The target is a phage protein from Bacteroidales.

Target sequence: MYKKELKGEIIMPTVLRETYPTAKKEHICEFCACKIQPGQKYVRQTNVYDRTLYDFVTHQECNELAHELMMYDDYDDSGLDGESFRSQLYSYIYDKHIEDIYTNWKFNRYEIVKKVLKELKNE

Starting minibinder sequence: SRMERLQAVAFELVPLAKEARRRAAEGSEEGAEEAEFLKGQLAVVMNLQFDIAEVLKDRASAKGQRSQ

This is the structural model for those sequences.
């Protein structure tokens, strides 16, 4: 089932603040769903969406990959959630690596993000 | 295990997807339709394999935005 757009306007989150702290405890990356470990520098956005204030945290690499693969520039431009990020990551792997998708790319998503970034930087 | 069953499903589907993609490249409409269908099926399998959903299932609606 697809989302209905008849009543909705395109609603975008507003980024009030974006910082790059070093994690002092474990967090869960909103994009890849893997852990952000203590000691890692990560992205923290303080956003407002539908009158709700919230933080949105990701690995630096996951945010970088979202930019590199133009995930923020989707035709909808309504913001990027973890499901869309993971779906677009999969689509990239399917298109580029179908021959070995389940032998070389089956590990956790954060490791896959890092491999894709390395690949893109070498192109 | 569930992971092993998902891998077995993927091993059966990947060759079919590759063949469908080849047929689509040769101009087959049936090949193109099958390639899209199999891409969707493999997407479900891959996401289940990567899924640590018990941690983030209830957070799927949170959104990030490009910083200006």
């Amino acid at each position: 089932m697809y989302k209905k757009e008849l009543k909705g306007e395109i609603i975008m989150p507003t980024v009030l603040r974006e910082t790059y702290p070093t994690a002092k405890k474990e967090h869960i990356c909103e994009f890849c769903a893997c852990k952000i470990q203590p000691g890692q520098k990560y992205v923290r956005q303080t956003n407002v969406y539908d009158r709700t204030l919230y933080d949105f945290v990701t690995h630096q690499e996951c945010n970088e990959l979202a930019h590199e693969l133009m995930m923020y520039d989707d035709y909808d431009d309504s913001g990027l959630d973890g499901e869309s990020f993971r779906s677009q990551l999969y689509s990239y792997i399917y298109d580029k690596h179908i021959e070995d998708i389940y032998t070389n790319w089956k590990f956790n998503r954060y490791e896959i993000v890092k491999k894709v970034l390395k690949e893109l930087k070498n192109e | 295990s569930r992971m092993e069953r998902l891998q077995a499903v993927a091993f059966e589907l990947v060759p079919l997807a590759k063949e469908a993609r080849r047929r689509a490249a040769e101009g087959s409409e049936e090949g193109a339709e099958e390639a899209e269908f199999l891409k969707g099926q493999l997407a479900v399998v891959m996401n289940l394999q990567f899924d640590i959903a018990e941690v983030l299932k209830d957070r799927a609606s949170a959104k990030g935005q490009r910083s200006q």

All structures and binding outcomes here are predictions drawn from computed models of the complex, not measurements.

## Variant 1

Q: What does N47D, in helix 2 of the starting binder, do to binding?

A: It is predicted to improve binding greatly. N47 only grazes target R109, whereas D47 forms a salt bridge and a backbone hydrogen bond with it, and both packs against and hydrogen-bonds to target Y90. A negative charge probably suits this spot between an arginine and a tyrosine hydroxyl. The binder also shifts, bringing its V14 against target I98 and I101. This becomes the best design so far.

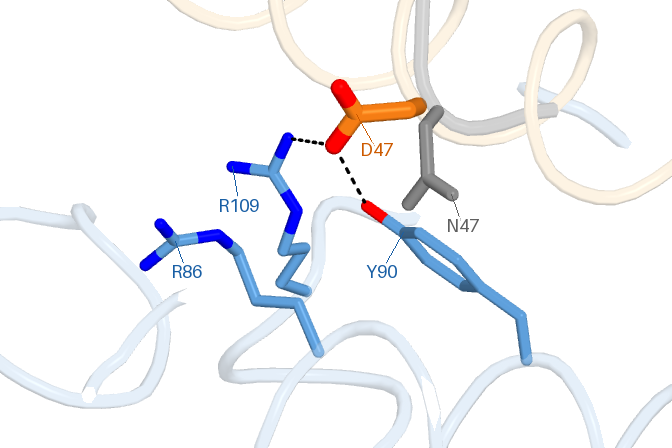
N47D near target R86, Y90 and R109, with the old side chain in gray, the new one in orange and target residues in blue. Dashes in these pictures mark polar contacts in a single prediction; a bond that most other predictions lack is treated as absent in the text.

## Variant 2

Q: How does F50Y, in helix 2, compare with the best design so far?

A: Predicted affinity is much lower. F50 nestles among target Y90, I93, F107, N108, R109 and I112. Y50 hydrogen-bonds to the backbone of target W105 but loses I93, and the binder moves, taking its V14 and L42 off target I101. The new hydrogen bond apparently cannot pay for the disturbed hydrophobic packing, and F50 stays.

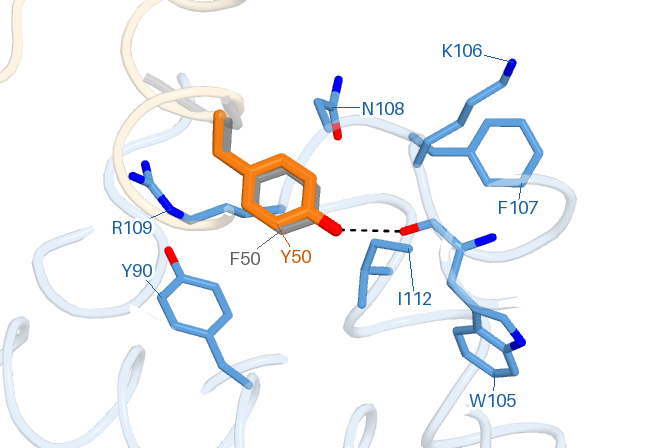
F50Y among target Y90, W105, F107, N108, R109 and I112.

## Variant 3

Q: What happens with D47S?

A: The substitution is predicted to impair binding severely. Serine still touches target Y90, but the hydrogen bond to it disappears, as do the salt bridge and backbone hydrogen bond with target R109, and the pose changes. With both serine and asparagine trailing aspartate, polarity alone seems insufficient here. D47 is retained.

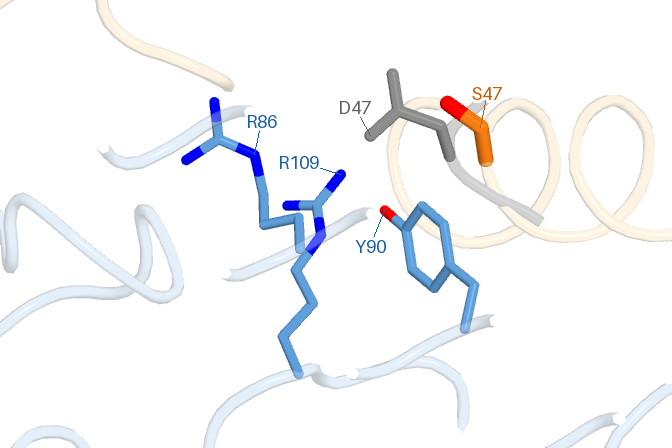
D47S beside target R86, Y90 and R109.

## Variant 4

Q: How does V14E+D58F, with a substitution in each helix, fare?

A: Predicted affinity falls sharply. In the best design so far, V14 rests on target I98, I101 and Y102, and D58 pairs with target K35. The variant has no reliably modeled pose, so its contacts are unknown. Putting a charge on a hydrophobic patch and removing a salt bridge could each be costly, and neither substitution is kept.

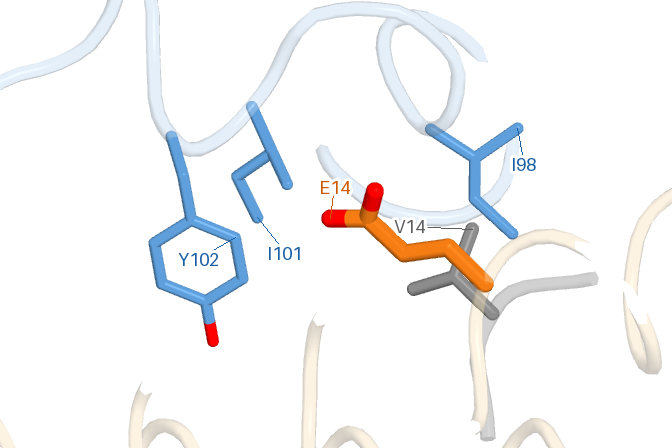
V14E with target I98, I101 and Y102.

## Variant 5

Q: What is the effect of A43I+F50T, both in helix 2?

A: The pair is predicted to impair binding. I43 keeps alanine's contact with target Y90 and adds target S91. T50 hydrogen-bonds to Y90 and touches target R109, but gives up the ring's packing against target I93, F107, N108 and I112. Threonine may be too small to fill that site, although its effect cannot be separated from that of A43I. Both are dropped.

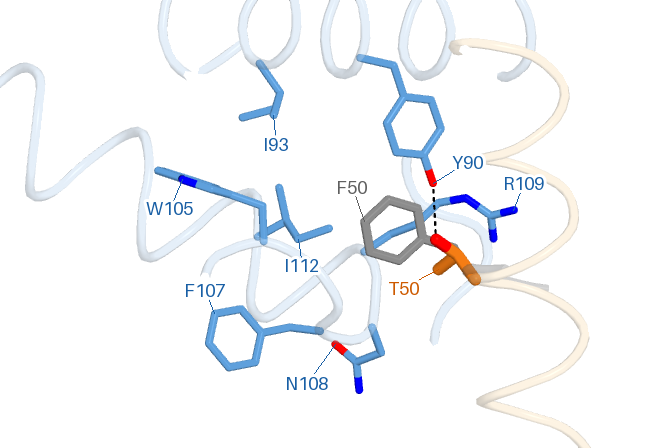
F50T amid target Y90, I93, F107, N108, R109 and I112.

## Variant 6

Q: Where does A10S+D47P leave predicted affinity?

A: It ends up far lower. A10, in helix 1, only brushes target I101 and Y102, while D47 bonds to target Y90 and R109. The model finds no dependable pose for the variant. Proline removes the charge and tends to disrupt a helix, making it the likelier cause, but A10S may contribute too. The pair is set aside.

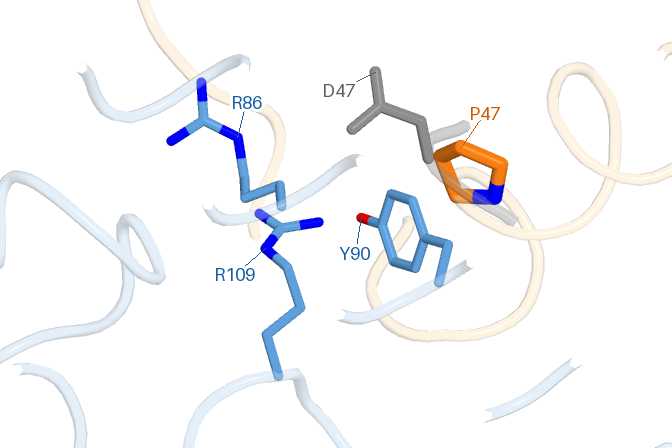
D47P next to target R86, Y90 and R109.

## Variant 7

Q: What follows from Q49M+G64L, both in helix 2?

A: Together they are predicted to improve binding. M49 lies against target W105, as Q49 does, and position 64 makes no lasting target contact as glycine or leucine. Elsewhere, binder A10 settles onto target Y102. Nonpolar methionine may suit the tryptophan ring better, and leucine favors a helix more than glycine does, but the contacts do not show which matters. Both are carried forward in the new best design so far.

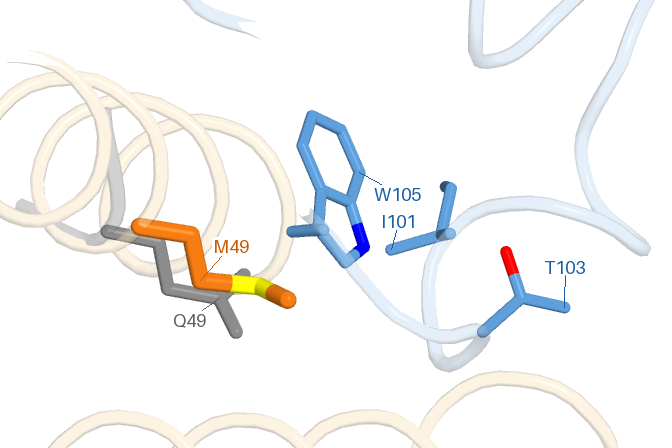
Q49M near target I101, T103 and W105.

## Variant 8

Q: How does binding respond to A10M in helix 1?

A: Predicted affinity is lower. Alanine sits against target Y102, whereas methionine reaches target I101. Binder M49 gains target F107, but binder M3, L42 and F50 lose target W105, I101 and I93, respectively. The longer side chain may crowd a snug region and unsettle the surrounding packing, so A10 remains.

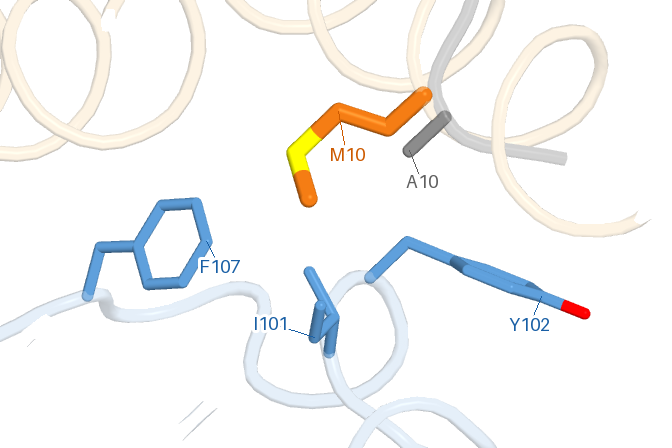
A10M with target I101, Y102 and F107.

## Variant 9

Q: What does Q7N, in helix 1, do?

A: Predicted affinity is essentially unchanged. Glutamine leans on target W105, and the shorter asparagine leans on target Y102 instead. Trading one aromatic neighbor for another seems to be an even exchange for these amide side chains. The best design so far keeps Q7.

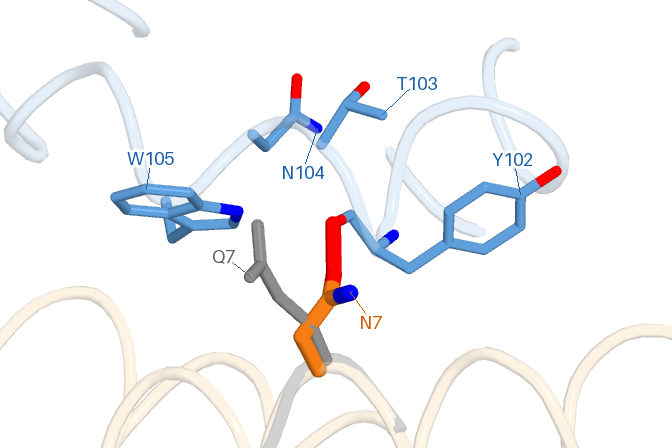
Q7N alongside target Y102, T103, N104 and W105.

## Variant 10

Q: What comes of F11R in helix 1?

A: Binding is predicted to stay about the same. Both side chains pack against target Y102. Arginine's long stalk and flat guanidinium group can lie along a ring, which may let it stand in for phenylalanine despite its charge. With no gain, F11 is kept.

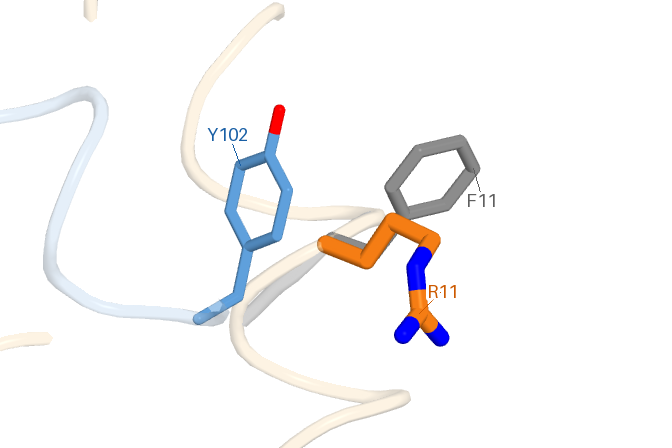
F11R and target Y102.

## Variant 11

Q: How does A43M compare with the best design so far?

A: There is little difference in predicted affinity. Methionine preserves alanine's contact with target Y90 and extends to target S87. The position evidently has room for a longer, flexible side chain, but the added contact seems to be worth little. A43 stays.

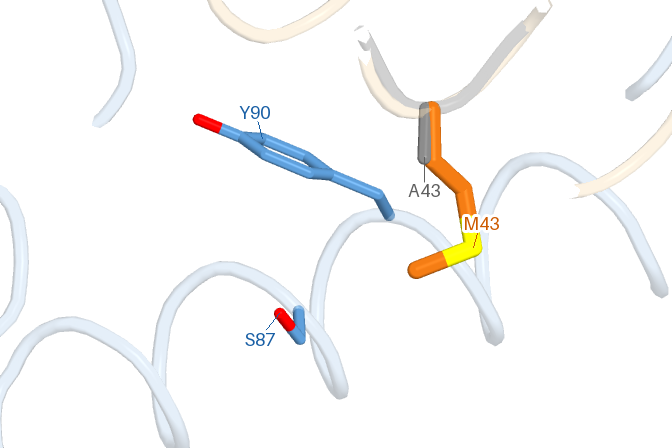
A43M beside target S87 and Y90.

## Variant 12

Q: What is the outcome of M3I+R21P, both in helix 1?

A: The combination is predicted to impair binding greatly. M3 touches target W105, while I3 has no consistent partner. R21 packs along target Y94 and I98 and hydrogen-bonds to the Y94 backbone; P21 scarcely reaches Y94. Proline cannot donate that bond and may bend the helix, though the loss at position 3 could also matter. Neither is adopted.

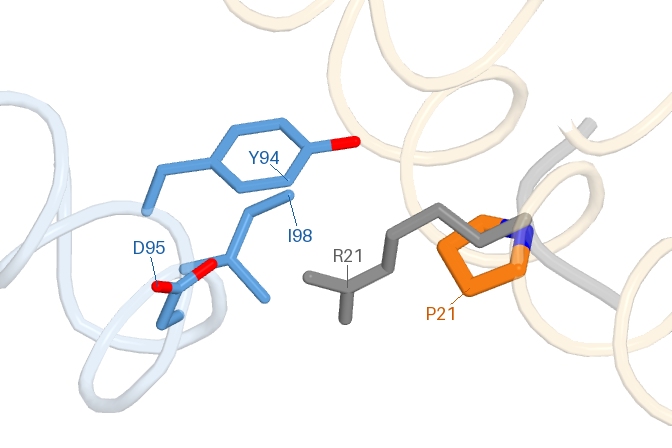
R21P near target Y94, D95 and I98.

## Variant 13

Q: How does K39F+K57Q, in helix 2, turn out?

A: Predicted affinity drops steeply. K39 forms a salt bridge with target D95, hydrogen-bonds to target S91 and packs against S91 and Y94. In the shifted pose, F39 holds no stable contact. K57 only skims target N108 and E111, and Q57 skims just N108. Losing the polar bonds of K39 is the more plausible cause, though it is not tested alone. Both lysines are retained.

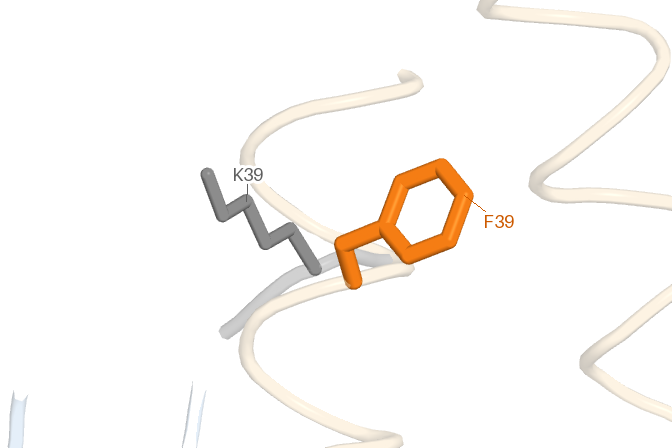
K39F, with the earlier binder superimposed on the new pose and no target residue near enough to be drawn.

## Variant 14

Q: What about R21F+K57Q?

A: This pair is predicted to impair binding markedly. F21 still packs against target Y94, but lacks arginine's hydrogen bond to that residue's backbone and its contact with target I98. Q57 again only skims target N108. Binder V14 and L42 also lose target I101. A ring alone may be a poor replacement for arginine, although K57Q could share the cost. The variant is discarded.

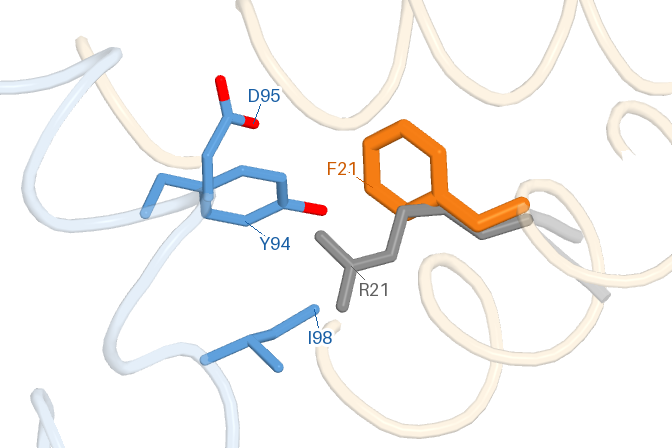
R21F with target Y94, D95 and I98.

## Variant 15

Q: What does F11D+D51N, spanning both helices, do to binding?

A: Predicted affinity is lower. D11 loses the contact with target Y102 that both phenylalanine and arginine make, perhaps because it is too short. In helix 2, the salt bridge between D51 and target R109 gives way to a hydrogen bond from neutral N51. Binder M3 and M49 also come away from target W105. Either substitution could be responsible, and neither is carried forward.

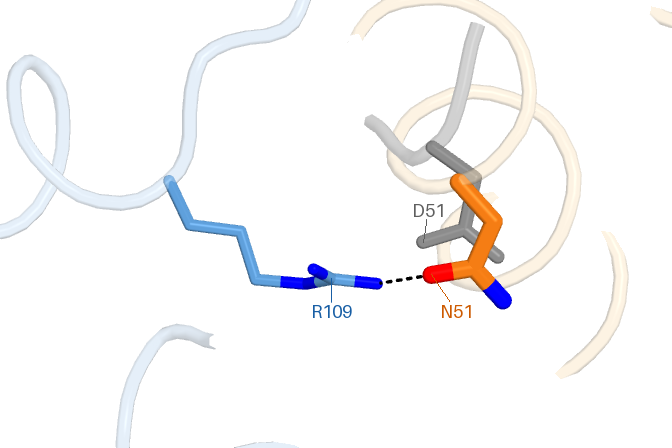
D51N and target R109.

## Variant 16

Q: How does V14I+R21S, in helix 1, fare?

A: It is predicted to impair binding substantially. I14 keeps valine's contacts with target I98 and Y102 but loses target I101. S21 hardly meets target Y94, giving up arginine's hydrogen bond and packing, and binder K18 loses target I98 and E99. Every replacement of R21 accompanies a large predicted loss, which suggests that the arginine matters, though each comes with a second substitution. V14 and R21 stay.

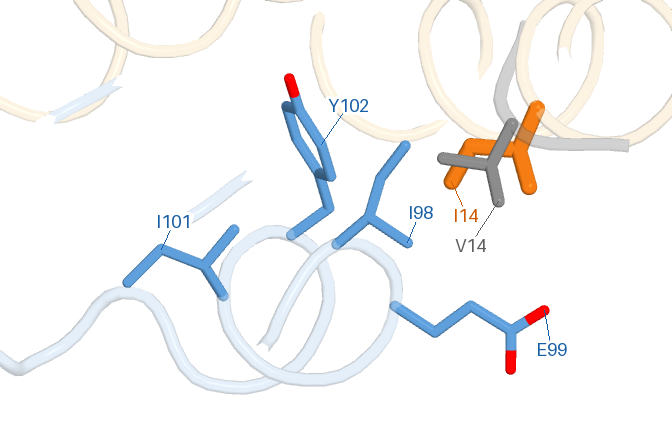
V14I among target I98, E99, I101 and Y102.

## The final design

The best design overall is variant 7, which carries N47D+Q49M+G64L. Its predicted affinity is far higher than that of the starting binder, and its interface is modeled with confidence.

Final sequence: SRMERLQAVAFELVPLAKEARRRAAEGSEEGAEEAEFLKGQLAVVMDLMFDIAEVLKDRASAKLQRSQ

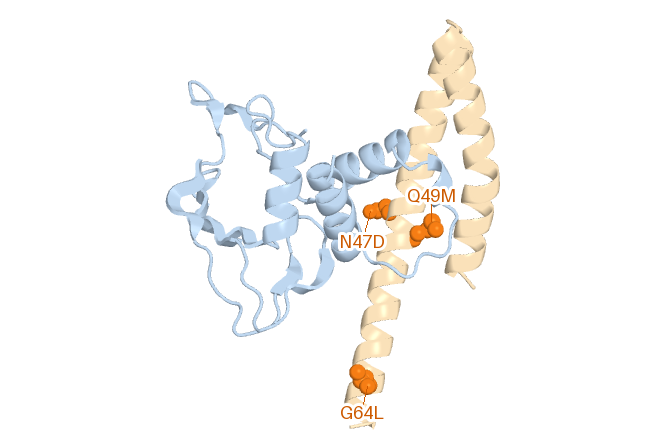
The whole final complex, with the target in pale blue, the binder in pale orange and the side chains that differ from the start as orange spheres.

## What this target wants

The clearest preferences are in binder helix 2. The predictions favor aspartate at position 47, bonded to target Y90 and R109, and phenylalanine at 50, packed against target Y90, I93 and I112. Methionine at 49, against target W105, and leucine at 64 are favored as a pair.

Along target Y94, I98, I101 and Y102, the models favor hydrophobic packing, with a small alanine at binder position 10 and valine at 14. Binder L42 and M46 add to this packing, but are never varied. Evidence from paired substitutions also supports keeping charged partners: binder R21 for the backbone of target Y94, K39 for target S91 and D95, D51 for target R109, and D58 for target K35. Binder positions 7, 11 and 43 are more forgiving, accepting asparagine, arginine and methionine, respectively, with little predicted change.

The predictions argue against asparagine or serine at binder position 47, tyrosine at 50 and methionine at 10. Less directly, they disfavor proline within the helices, a negative charge at 11 or 14, threonine at 50, and replacing the charged partners with neutral side chains.